Mutations in a minibinder against a UspA domain-containing protein

A tryptophan sits in a largely helical site on the target, a UspA domain-containing protein from unclassified candidate division NC10. Nonpolar and charged side chains surround it, and a 65-residue minibinder meets them with two helices. The structures and outcomes here reflect how a structure prediction model sees the interface, and none is a laboratory measurement.

Target sequence: MIALKTILLPTDGSGCSGKAMAYALSFAKQYGARVVALHVIDQRWEEQTRVAFAEVGQDMSKKIRNGCEEEARRILREVAAAAGKAGVAVETRSVTGIPYEDIVRVGKELSADLIIMGTHGRSGVSHLLLGSVAEKVVRRSPCPVLTVRQDEHDFVVS

Starting binder sequence: MSEEEKKLEEMIEEAEYFAYILTRALIRANGDDEPSDEDVAELFEQLYPILLRGLVEEYIKKAAQ

Here is the predicted structure of the unmutated complex.
């Protein structure tokens, strides 16, 4: 018998992530589990901007950082609203770090029974079966991982 | 797929990924709560080639060392 208590839902606000959220909320409702929704602000944006734009000023870096934090808040509010409508207990978390590392770390910390996540992130443009974050999480996860495509066949009743 | 083709694909995906992150961050920093799909795409298309060029140039620089 499967006993789910805690489902970890990494989310970045993408369409793939939205489909994964629907699965997580349905599984949580069916099994009486809680959902922990996690958004990781990828700290590597600073190095990427330095490489591409020579020198980014402190004011611009602060603007980008604040924008990332506001985007995280928006993403997680949407999950909380959907969870509230579904009658599912949800905890939201935002951390700054490396997405696959922090997803695995939080999964271990929570003793999560299942990770449900999208196959691809925000861009949604990839020739690969799995985006790099999902691939690395699958390989390192302390628990089973359910990956959900944006065009996944719907069997989840909303 | 050759090693060079694999590295190019990795740089393309990385540039797409960070272009999207920066696009969303800049939209939020400017206070735009409901940007149109066209506005998002326009900013992404401005950022993506710059990020990709940076990755390619860094790769070439490392290969020359």
């Amino acid at each position: 018998m499967i006993a789910l208590k805690t489902i970890l839902l990494p989310t970045d606000g993408s369409g793939c992530s939205g489909k994964a959220m629907a699965y997580a909320l349905s599984f949580a409702k069916q099994y009486g589990a809680r959902v922990v929704a996690l958004h990781v602000i990828d700290q590597r944006w600073e190095e990427q901007t330095r490489v591409a734009f020579a020198e980014v000023g402190q004011d611009m870096s602060k603007k980008i950082r604040n924008g990332c934090e506001e985007e995280a808040r928006r993403i997680l509010r949407e999950v909380a609203a959907a969870a509230g409508k579904a009658g599912v207990a949800v905890e939201t978390r935002s951390v700054t770090g490396i997405p696959y590392e922090d997803i695995v770390r939080v999964g271990k910390e929570l003793s999560a029974d299942l990770i449900i996540m999208g196959t691809h992130g925000r861009s949604g443009v990839s020739h690969l079966l799995l985006g790099s974050v999902a691939e690395k999480v699958v390989r390192r996860s302390p628990c089973p991982v359910l990956t959900v495509r944006q065009d996944e066949h719907d069997f989840v009743v909303s | 797929m050759s090693e060079e083709e694999k590295k190019l694909e990795e740089m393309i995906e990385e540039a797409e990924y960070f272009a999207y992150i920066l696009t969303r961050a800049l939209i939020r920093a400017n206070g735009d709560d409901e940007p149109s799909d066209e506005d998002v795409a326009e900013l992404f298309e401005q950022l993506y080639p710059i990020l990709l060029r940076g990755l390619v140039e860094e790769y070439i620089k490392k290969a020359a060392q």

The starting binder is the first baseline. Its helix 1 supplies most of the interface, while helix 2 rests against the target's Q48, V51, A52 and F53.

Round 1 mutates E to M at positions 13 and 14, L to I at position 55 and E to W at position 58. Predicted affinity decreases sharply. The binder gives up glutamates that hydrogen-bond to target S126 and Q48, and adds bulk beside target V51. Either could matter, but the variant cannot be placed reliably.

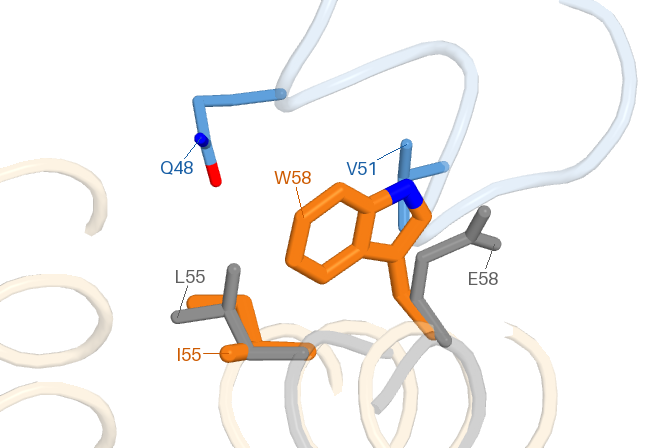
E to W at position 58 and L to I at 55 are overlaid on the baseline pose, with old side chains gray, new ones orange, and target Q48 and V51 blue. Dashes in these pictures mark polar contacts in a single prediction; only those that persist from model to model count as bonds in the text.

Round 2 mutates E to R at position 14, Y to H at 17, F to V at 18 and R to H at 28, for a large predicted loss. In the baseline, binder Y17 hydrogen-bonds to target D42, binder F18 lies against target W45 and its neighbors, and binder R28 forms a salt bridge with target E71. Shorter replacements may not reach these partners, though their placement is uncertain.

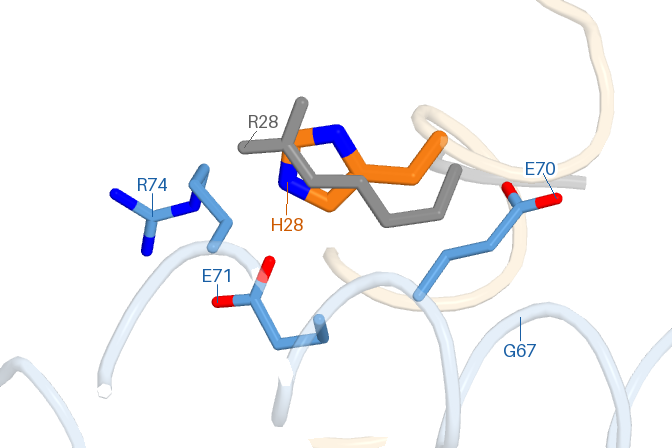
R to H at position 28 is overlaid on the baseline pose near target E70, E71 and R74.

Round 3 mutates Y to D at position 20, I to G at 50, L to I at 51 and E to A at 58. This set is predicted to strengthen binding. Binder D20 keeps the tyrosine's contact with target R122 and adds a salt bridge. Binder E14 trades its hydrogen bond to target Q48 for a salt bridge with R44, and binder L26 settles against target K63 and I64. The charge pairing plausibly outweighs reduced packing by helix 2 and lost contacts with target W45, although no mutation is isolated. This variant becomes the baseline.

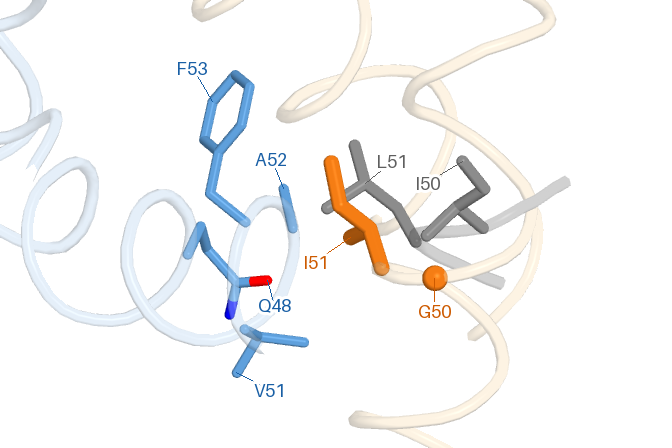
L to I at position 51 and I to G at 50 appear with target Q48, V51, A52 and F53.

Round 4 mutates E to L at position 9, L to Y at 22 and 26, and A to Q at 29. By the model, this variant is far less likely to bind. The binder's leucines lie against target Q48, K63 and I64, where tyrosines may be too bulky. No dependable structure confirms this.

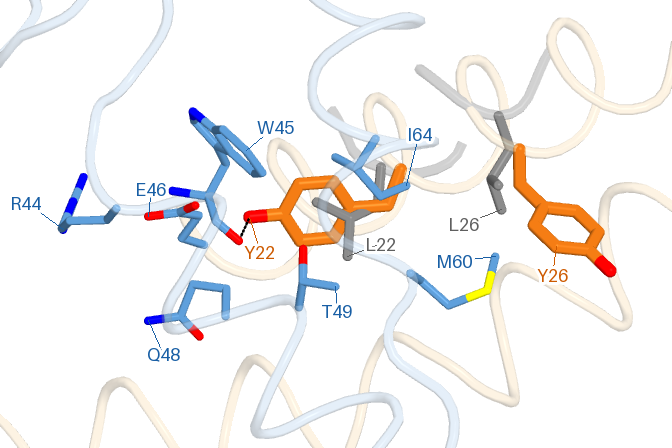
L to Y at positions 22 and 26 is shown near target W45, Q48, M60 and I64.

Round 5 mutates E to Y at position 13, F to K at 18, L to Y at 26 and I to F at 51. A large predicted loss follows. The new contacts are unresolved, but binder F18 covers target D42, R44 and Q48, and lysine would replace its flat ring with a positive charge near that arginine.

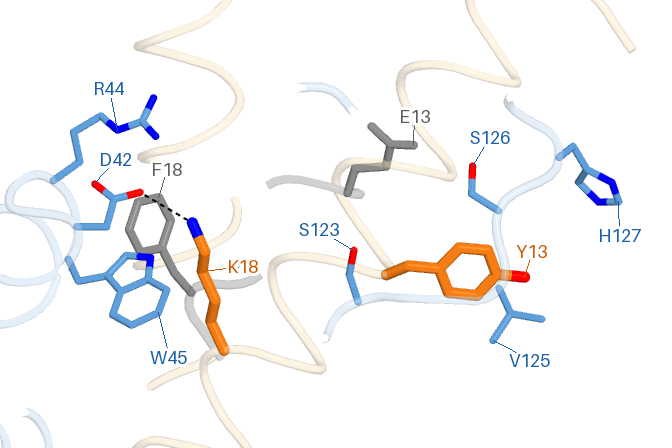
F to K at position 18 and E to Y at 13 appear with target D42, R44 and V125.

Round 6 mutates E to R at position 13, R to F at 24, L to E at 26 and R to L at 53. Predicted affinity decreases steeply. Binder L26 nestles against target K63 and I64, and a carboxylate may suit that isoleucine poorly, though the model finds no convincing arrangement.

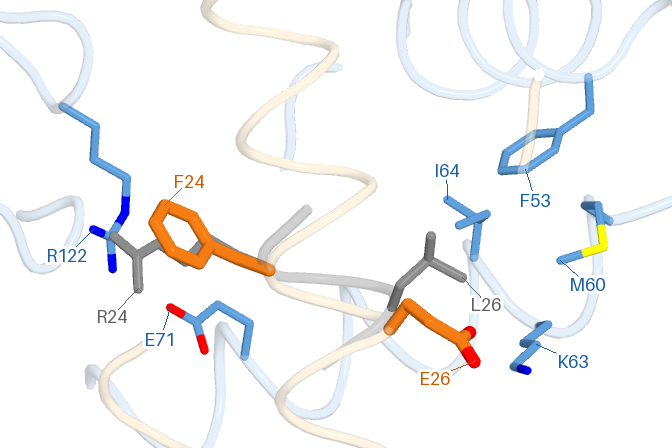
L to E at position 26 and R to F at 24 are overlaid on the baseline pose near target K63, I64, E71 and R122.

Round 7 mutates E to T at position 9, Y to N at 17, I to N at 21 and N to D at 30, and is predicted to weaken binding greatly. Binder E9, Y17 and N30 hydrogen-bond to target H127, D42 and K63, respectively. Their replacements are polar too, but may lack the reach or geometry; the resulting pose is uncertain.

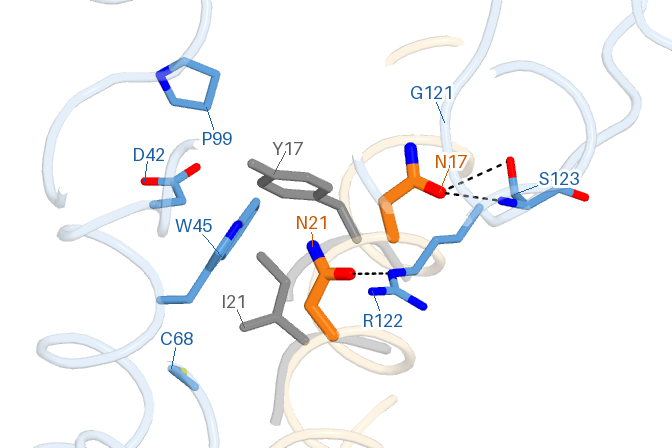
Y to N at position 17 and I to N at 21 appear with target D42, W45 and C68.

Round 8 mutates E to M at position 14, F to I at 18, R to Y at 24 and L to M at 55. The predicted loss is large. Methionine cannot keep the salt bridge to target R44, and branched isoleucine may cover that residue less well than a ring. Without a reliable pose, both explanations are tentative.

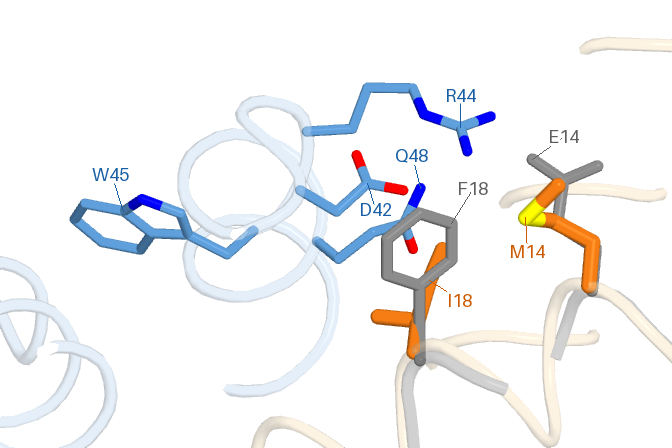
F to I at position 18 and E to M at 14 are overlaid on the baseline pose near target D42, R44 and Q48.

Round 9 mutates Y to F at position 17, F to R at 18, A to N at 25 and A to K at 29. Binding becomes much less likely, by the model, and no clear pose emerges. Binder position 17 loses its hydroxyl beside target D42. Asparagine may crowd the alanine's niche against target I64, G67 and C68, while lysine may repel target K63.

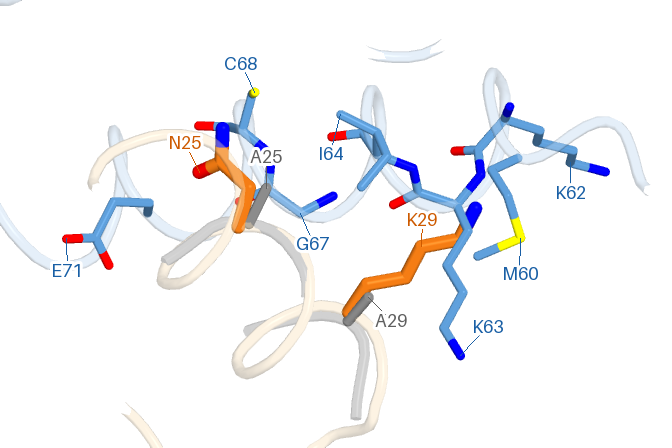
A to N at position 25 and A to K at 29 are overlaid on the baseline pose near target K63, I64, G67 and C68.

Round 10 mutates D to Q at position 20, I to M at 21, L to A at 22 and R to K at 24. Predicted affinity decreases greatly. Binder Q20 exchanges the salt bridge for hydrogen bonds to the backbone of target R122 and S123, and binder M21 gains packing against target I41, D42, W45 and C68. However, binder A22 no longer reaches target Q48, and binder L26 and N30 release target K63. These losses may dominate, but the contacts do not clearly explain so large a drop.

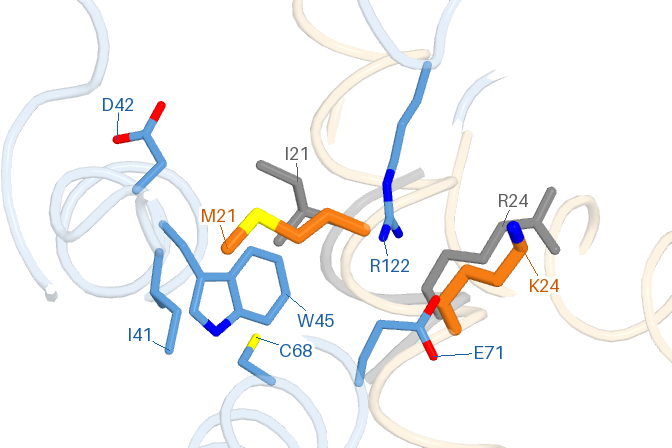
I to M at position 21 and R to K at 24 appear with target W45, C68, E71 and R122.

Round 11 mutates E to K at position 14, F to L at 18, L to Y at 47 and G to V at 50, giving a large predicted loss. Beside target R44, an attractive charge is reversed and an aromatic ring removed. Both may contribute, though the new contacts cannot be assigned.

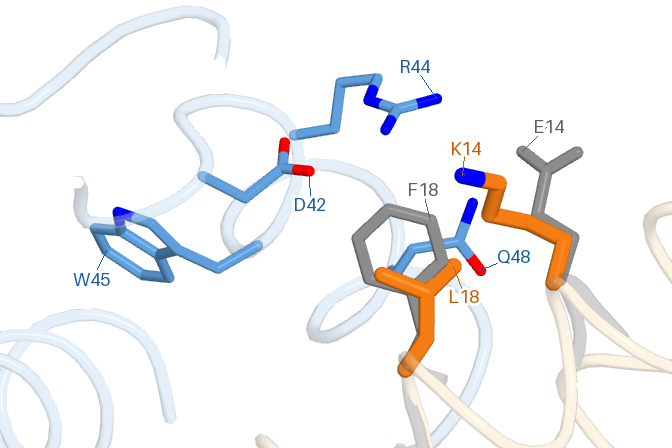
F to L at position 18 and E to K at 14 are overlaid on the baseline pose near target D42, R44 and Q48.

Round 12 mutates E to T at position 9, Y to R at 17, F to T at 18 and L to S at 22. These are predicted to weaken binding severely. Polar side chains replace the binder's aromatic and aliphatic cover over target D42, R44 and Q48, perhaps explaining why the variant has no trustworthy placement.

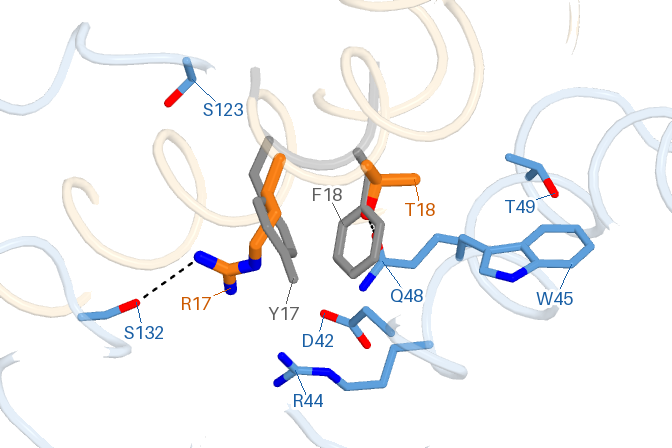
Y to R at position 17 and F to T at 18 appear with target D42, R44 and Q48.

Round 13 mutates E to L at position 13, E to K at 14, L to E at 22 and L to Y at 26. The model finds this variant far less likely to bind. Its pose is unresolved, but lysine may repel target R44, and replacing both leucines may disturb packing on target Q48, K63 and I64.

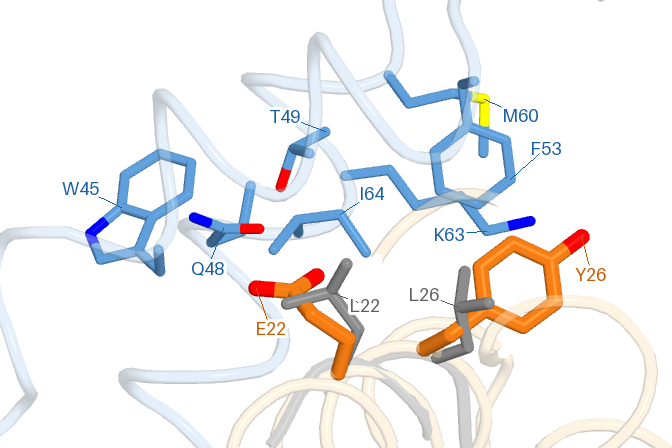
L to E at position 22 and L to Y at 26 are overlaid on the baseline pose near target Q48, K63 and I64.

Round 14 mutates E to S at position 14, V to D at 40, L to Y at 43 and I to K at 60. The result is a predicted gain. None of the new residues touches the target consistently, and the salt bridge to target R44 disappears. Binder L22, I51 and L55 gain contact with target T49, F53 and V51, respectively, while binder R24, L47 and I51 leave target E71, F53 and A52. The benefit may be an indirect repacking, attributable to no single mutation. This variant becomes the baseline.

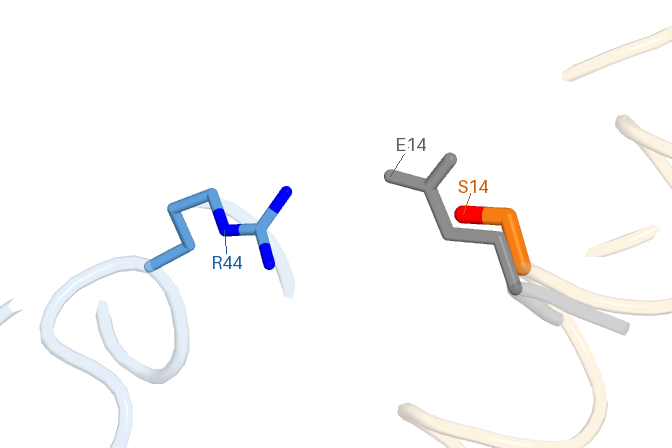
E to S at position 14 is shown with target R44.

Round 15 mutates E to A at position 16, F to W at 18, A to G at 25 and I to L at 51. Predicted affinity decreases sharply. Tryptophan may overfill the space by target D42, R44 and Q48, while glycine removes a methyl group facing target G67 and could loosen the binder's helix. The modelled complex is too uncertain to distinguish these causes.

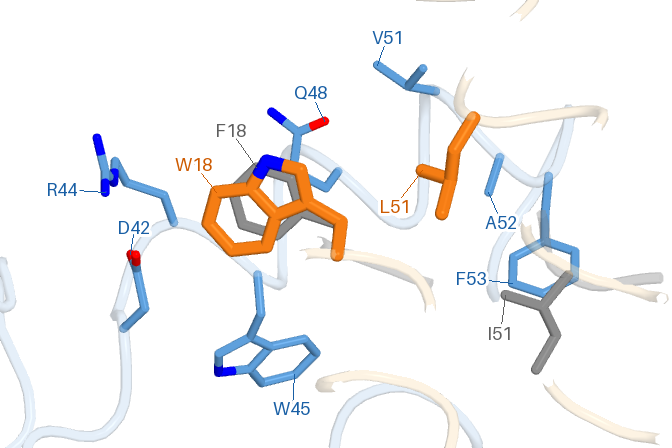
F to W at position 18 and I to L at 51 appear with target R44, Q48 and F53.

Round 16 mutates Y to R at position 17, D to N at 20, L to F at 26 and Y to F at 59, for a large predicted loss. The binder loses the hydroxyls of tyrosines that hydrogen-bond to target D42 and Q48, along with the negative charge beside target R122. Any of these could matter, but the new contacts remain unknown.

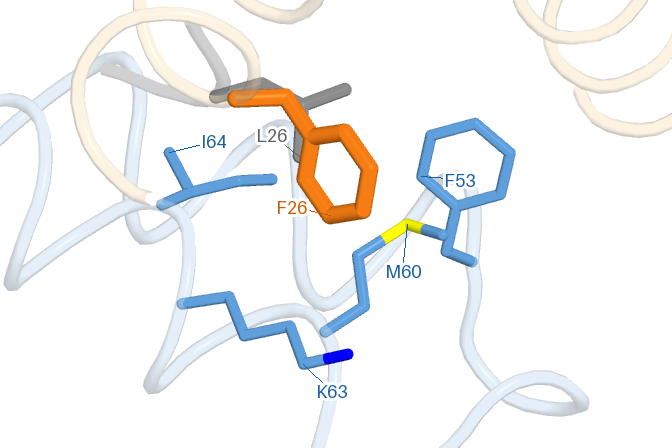
L to F at position 26 is shown with target F53, M60, K63 and I64.

The best design overall carries the mutations of rounds 3 and 14, with a confidently modelled interface and a predicted gain over the start.

Final binder sequence: MSEEEKKLEEMIESAEYFADILTRALIRANGDDEPSDEDDAEYFEQLYPGILRGLVEAYKKKAAQ

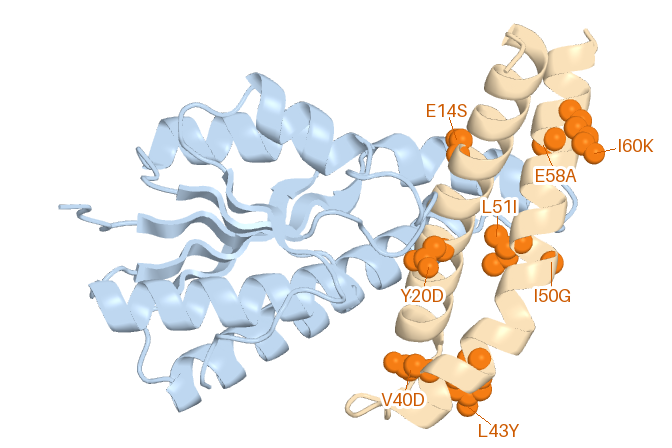
The final complex shows the target in pale blue and the binder in pale orange, with side chains that differ from the start as orange spheres.

The predictions favor a binder whose helix 1 presents aromatic Y17 and F18 to target D42, R44 and Q48, leucines at positions 22 and 26, and small alanines at 25 and 29. They also favor complementary polar partners: binder R28 with target E71, binder N30 with target K63, and binder D20 by target R122, although that last pair shows only packing in the final design. On helix 2, aliphatic I51 and L55 cover target V51, A52 and F53, and binder Y59 hydrogen-bonds to target Q48. A salt bridge from position 14 appears dispensable.

The predictions disfavor sets that replace binder Y17 or F18, resize A25, shrink L22, or put aromatic or acidic side chains at positions 22 or 26. Because the mutations always come in groups, each single-position preference remains an inference.